An antibody Fv against ribonuclease VapC

A tyrosine in ribonuclease VapC, from Actinomycetes, marks the point where a helix gives way to a loop bearing two adjacent aspartates. That loop and the helices nearby, with their mix of nonpolar and charged side chains, formed the site for an antibody Fv. All structures here were computed, and every effect on binding is a prediction drawn from them, not a measurement.

Target sequence: MTLAVVDASVLAAFYAVDDSRRARIAERLSIGDTLFAPAHLDVEIVSALRGMALGIPELDRIVPEALAHLARFPIRRMPLSPLLNRAWELRDNLTVYDAAYVALAERLNAVLVTCDAKLANASGPECTFEQIA

Starting Fv: VH: QVQLKESGPDLVQPSQTLSLTCTVSGFSLTSYGVHWVRQPPGKGLEWVGTLWGGGGTNYNSALKSRLSISRDTSKNQVFLKLSSLETEDTAMYYCTRAHYIFPVPNFFGYWGQGTSVTVSS VL: DIQMTQTTSSLSASLGDRVTFSCRASQDIGKGLNWYQQKPDGTVKLLIFYADILLSGVPSRFSGSGSGTDYSLTIANLEQEDFATYFCQQSDPTTSTFGSGTKLEIK

Numbering runs sequentially along each chain, and residues without a heavy-chain or light-chain label belong to the target. At the outset, heavy-chain CDR-H3 reached from F14 and Y15 to L49, M52 and I62, CDR-H2 lay against D18 to S20, and CDR-L2 sat beside I56 and E58. Each design was compared with the working design, the best so far, initially the starting Fv.

The first design combined heavy-chain S31E/Y110N with light-chain L54G/L55F. Heavy-chain Y110 and light-chain L55 had rested on I56, while heavy-chain S31 grazed V17 and M52 and light-chain L54 grazed E58. The calculation strongly disfavored the set. Neither replacement kept the contact with I56, and the new glutamate lay near the acidic D18. Uncovering a nonpolar side chain and bringing like charges together could both have contributed.

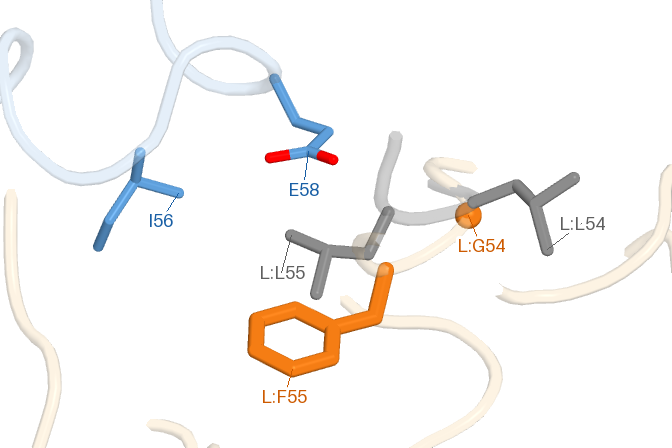
Light-chain L55F and L54G near I56 and E58, with old side chains in gray, new ones in orange and target residues in blue. Each close-up shows one of several predicted models, with close polar atoms joined by dashes; a bond that most other predictions lack is treated as absent in the text.

The next edits were heavy-chain G54D/H99I. The glycine, in CDR-H2, had only skirted D18, D19 and R21, and the histidine, in CDR-H3, had lain against M52 and I56. The pair was predicted to be advantageous and became the working design. The aspartate formed a salt bridge with R21 and hydrogen bonds to the side chain and backbone of S20, while the isoleucine kept contact with I56. The new polar bonds plausibly outweighed repulsion from nearby D19, though neither edit was tested alone.

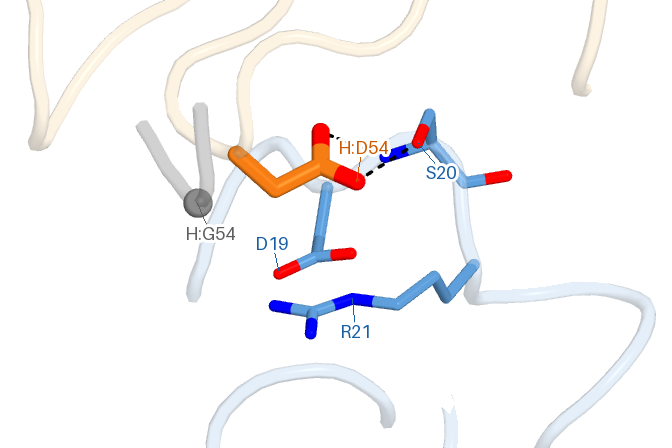
Heavy-chain G54D beside D19, S20 and R21.

Heavy-chain Y100T/F107Y was then joined to light-chain L54I/L55Y. Heavy-chain Y100 had contacted F14, Y15, A16 and R22 and hydrogen-bonded to the F14 backbone; the other three residues had only brushed E58 or L59. A large predicted loss followed. The threonine reached just V17, and heavy-chain N106 lost its bond to D18. New light-chain contacts with E58 and R61 apparently could not make up for the missing ring.

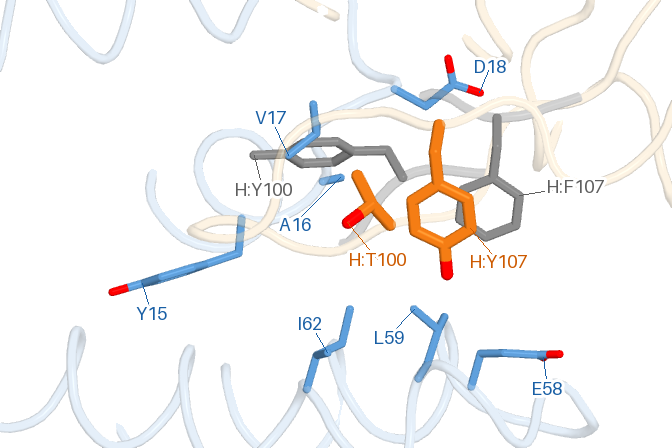
Heavy-chain Y100T and F107Y with Y15 to D18, E58, L59 and I62.

Another design paired heavy-chain Y100A, at the same tyrosine beside F14 to A16, with light-chain I53R, whose isoleucine had touched E58 and I62. It was far inferior by the score. The arginine found a salt bridge with E65, but the alanine, like the threonine, met only V17. The repeated pattern suggested that a small side chain could not fill this part of the site.

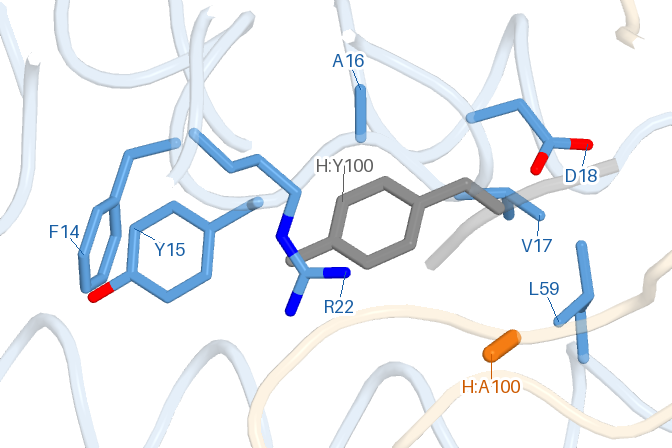
Heavy-chain Y100A among F14 to D18, R22 and L59.

Heavy-chain G53Y/I99Y/V104I came with light-chain S56D. In that order, the old residues had lightly touched D18, rested on I56, rested on I62 and hydrogen-bonded to E58. The combination was expected to hurt badly. The model could not place this Fv reliably, so its contacts offered no explanation. Crowding by the tyrosines and repulsion between the new aspartate and E58 remained conjectures.

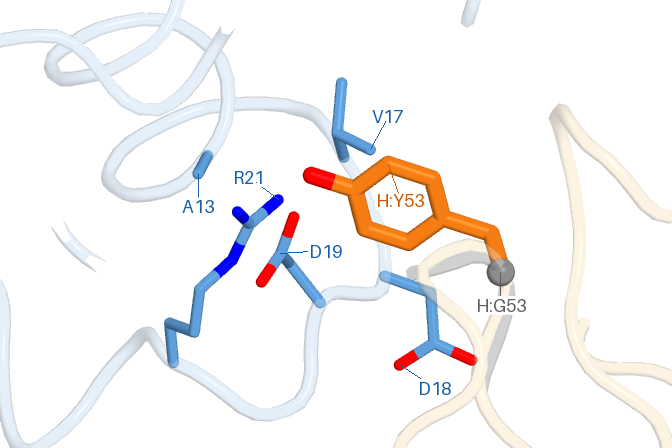
Heavy-chain G53Y, laid onto the earlier design's pose, near A13, V17, D18, D19 and R21.

Heavy-chain I101G and light-chain F49K altered two nonpolar contacts: the isoleucine had nestled against L49 and L59, and the framework phenylalanine against E58 and L59. These edits were predicted to be very damaging. The Fv shifted on the target, leaving the glycine with glancing contacts to V17 and I62 and the lysine with no lasting partner. The packing around L59 had probably helped to hold the orientation.

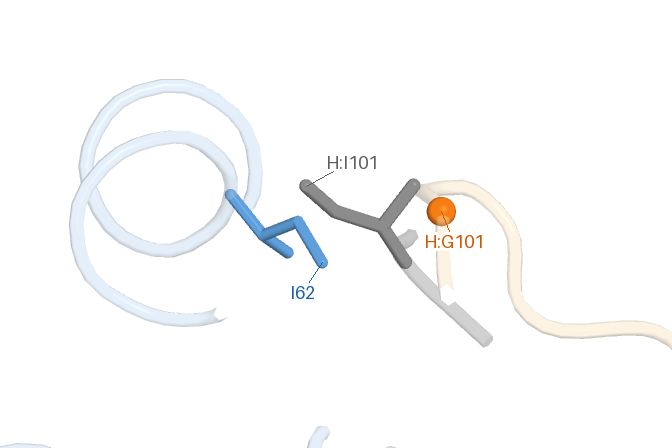
Heavy-chain I101G near I62, with the old binder laid onto the new pose.

Heavy-chain G109F and light-chain P93E changed positions in CDR-H3 and CDR-L3 that had made no persistent contact with the target. The calculation favored the pair, and it was carried forward as the working design. The phenylalanine settled on I56 and the glutamate against A23, next to the basic R22. Added nonpolar burial and a complementary charge were both plausible sources of the gain.

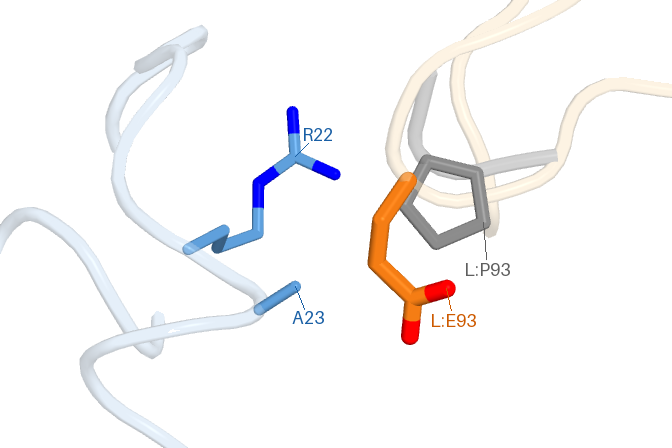
Light-chain P93E beside R22 and A23.

Heavy-chain Y100F was tried with light-chain F49M. The tyrosine had bonded to the F14 backbone and touched Y15, A16, D18 and R22; the phenylalanine had covered E58 and L59. The outcome was a predicted loss. Without the hydroxyl, the ring made no bond to F14 and retained only R22, while the methionine kept E58 but let go of L59. The salt bridge from heavy-chain D54 to R21 also disappeared, so several causes were possible.

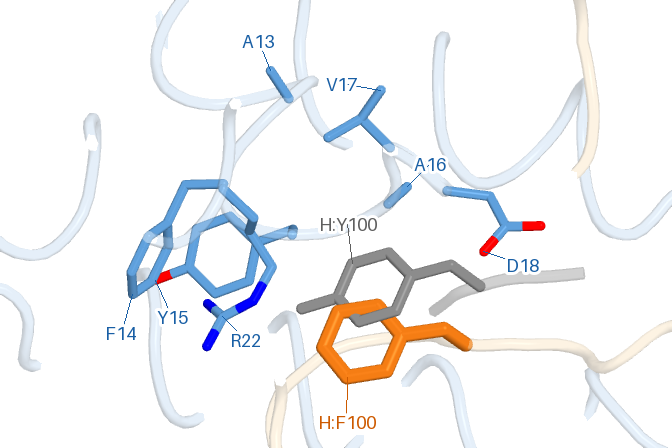
Heavy-chain Y100F with A13 to D18 and R22.

A further design carried heavy-chain I99N/Y100F/F102Y/P103G, all in CDR-H3. The isoleucine had touched I56, the tyrosine had bonded to F14, and the proline had leaned on E65. The phenylalanine had sat among F14, Y15 and H69, pairing backbone to backbone with Y15. This design was inferior by the score. New hydrogen bonds ran from the asparagine to the M52 backbone and from the new tyrosine to H69, but the F14 bond and the proline's contact were gone. Exchanging proline for glycine may also have loosened the loop.

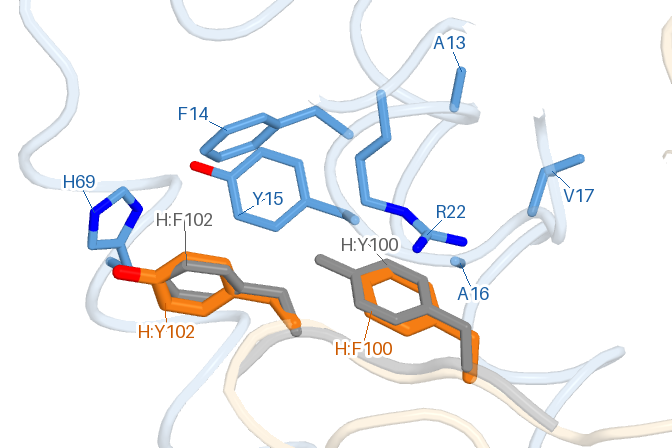
Heavy-chain Y100F and F102Y with A13 to V17, R22 and H69.

Heavy-chain N106G was combined with light-chain I53V/L55R/S56Q. The asparagine had hydrogen-bonded to D18 and R22. In CDR-L2, the isoleucine had touched R61 and I62, the leucine had brushed E58, and the serine had bonded to E58. The edits were expected to help, and this became the working design. The glutamine added contact with P57 and kept a backbone bond to E58, the valine retained R61, and the arginine only skimmed E58. The glycine had no regular partner, but heavy-chain Y100 traded its F14 bond for backbone pairing with V17, and heavy-chain I99 moved from I56 to L59. A resettled CDR-H3 may have supplied the gain, though no edit could be credited individually.

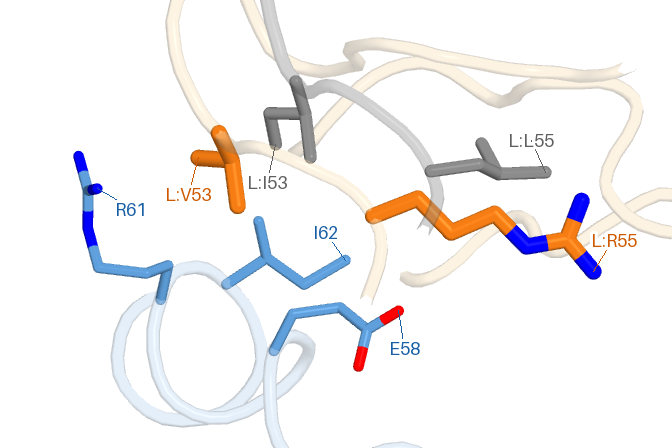
Light-chain I53V and L55R near E58, R61 and I62.

Heavy-chain D54R/I99K replaced the aspartate bonded to S20 and R21 and the isoleucine now resting on L59. The design was heavily disfavored by the calculation. The arginine bridged to D19, but gave up the S20 bonds and faced the like charge of R21. The lysine bonded to the M52 backbone, bringing a charge beside the nonpolar M52 and I56. Either mismatch could have outweighed the new bonds.

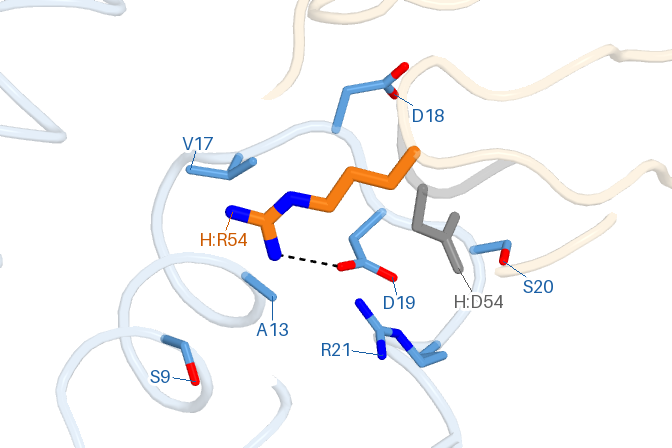
Heavy-chain D54R with S9, A13 and V17 to R21.

Heavy-chain F109D and light-chain R55Y exchanged the ring on I56 and the arginine at the fringe of E58. The predicted loss was large. Neither new residue held a contact with the target, and heavy-chain Y100 came away from V17. An aspartate was probably a poor substitute for nonpolar cover over I56, although the light-chain edit may have shared the cost.

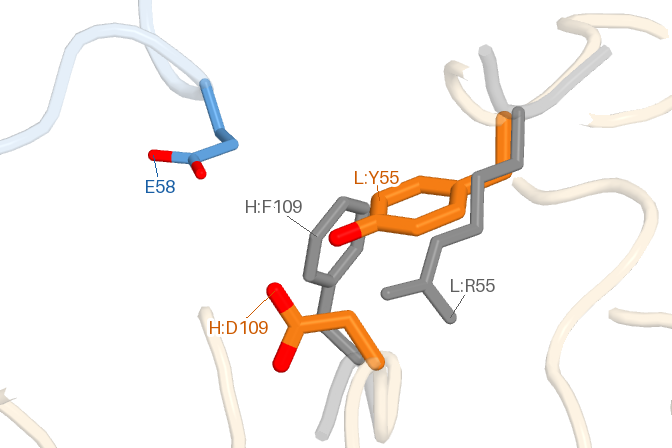
Heavy-chain F109D and light-chain R55Y near E58, with the old binder laid onto the new pose.

Heavy-chain W52F/I101L/V104L was accompanied by light-chain E93Y. The tryptophan had lain along D18 to S20, the isoleucine against L49, M52 and I62, and the valine against I62 and E65, while the glutamate had by now formed a salt bridge with R22. The set was predicted to be damaging. All the heavy-chain replacements kept those partners, and heavy-chain L101 also reached V63 and A66. However, the new tyrosine touched V17 in place of R22, and light-chain Y50 lost its bond to E65. The extra packing seemingly did not repay these polar losses.

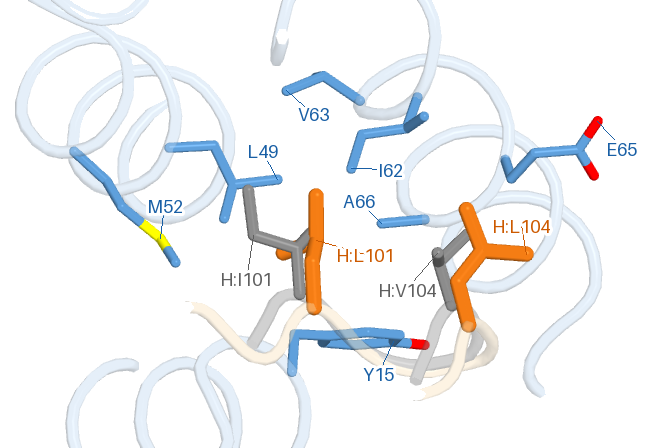
Heavy-chain I101L and V104L with Y15, L49, M52, I62, V63, E65 and A66.

Heavy-chain F107L/F109M was joined to light-chain Y50V/Q56W. The two phenylalanines had touched I62 and I56 respectively, the tyrosine had covered I62 and bonded to E65, and the glutamine had met P57 and E58. This design was expected to hurt considerably. The methionine and tryptophan preserved their predecessors' contacts, but the leucine lost I62, and the valine merely grazed it and made no bond to E65. Removing aromatic cover from that helix was a likely cause.

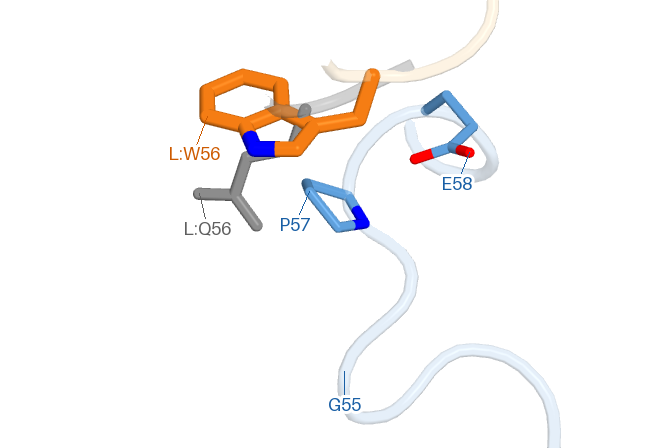
Light-chain Q56W beside G55, P57 and E58.

The best design overall was therefore the one carrying heavy-chain G54D/H99I/N106G/G109F and light-chain I53V/L55R/S56Q/P93E. It was far superior to the starting Fv by the score, and its interface was modeled with confidence.

Final Fv: VH: QVQLKESGPDLVQPSQTLSLTCTVSGFSLTSYGVHWVRQPPGKGLEWVGTLWGDGGTNYNSALKSRLSISRDTSKNQVFLKLSSLETEDTAMYYCTRAIYIFPVPGFFFYWGQGTSVTVSS VL: DIQMTQTTSSLSASLGDRVTFSCRASQDIGKGLNWYQQKPDGTVKLLIFYADVLRQGVPSRFSGSGSGTDYSLTIANLEQEDFATYFCQQSDETTSTFGSGTKLEIK

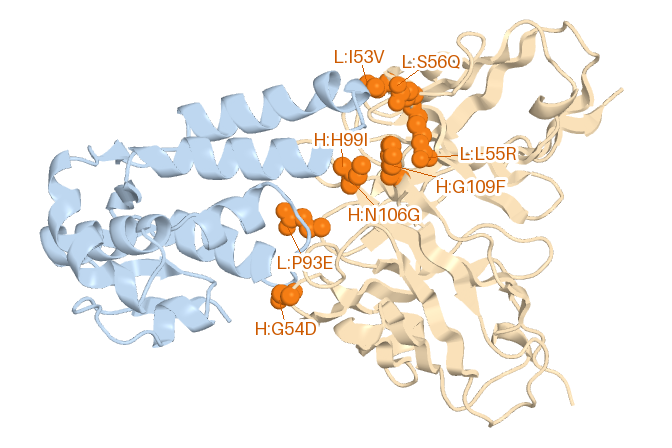
The whole final complex, with the target in pale blue, the binder in pale orange and side chains that differ from the start as orange spheres.

Because edits always came in groups, the preferences at single positions remained inferences. The predictions favored a bulky, largely nonpolar CDR-H3: tyrosine at heavy-chain 100 beside the loop around V17, phenylalanine at 102 against F14, Y15 and H69, isoleucines at 99 and 101 toward L49, M52, L59 and I62, and phenylalanines at 107 and 109 over I62 and I56. Light-chain F49 and Y50 extended that aromatic cover to L59 and I62, with the tyrosine bonding to E65, and heavy-chain W52 lay along D18 to S20. At the edges, the predictions favored acids at heavy-chain 54 and light-chain 93 to meet R21 and R22. They disfavored designs that shrank heavy-chain 100 or 101, stripped cover from I56, L59 or I62, put charges in place of those nonpolar contacts, or set a positive side chain beside R21. New salt bridges and hydrogen bonds did not rescue designs that gave up the central packing.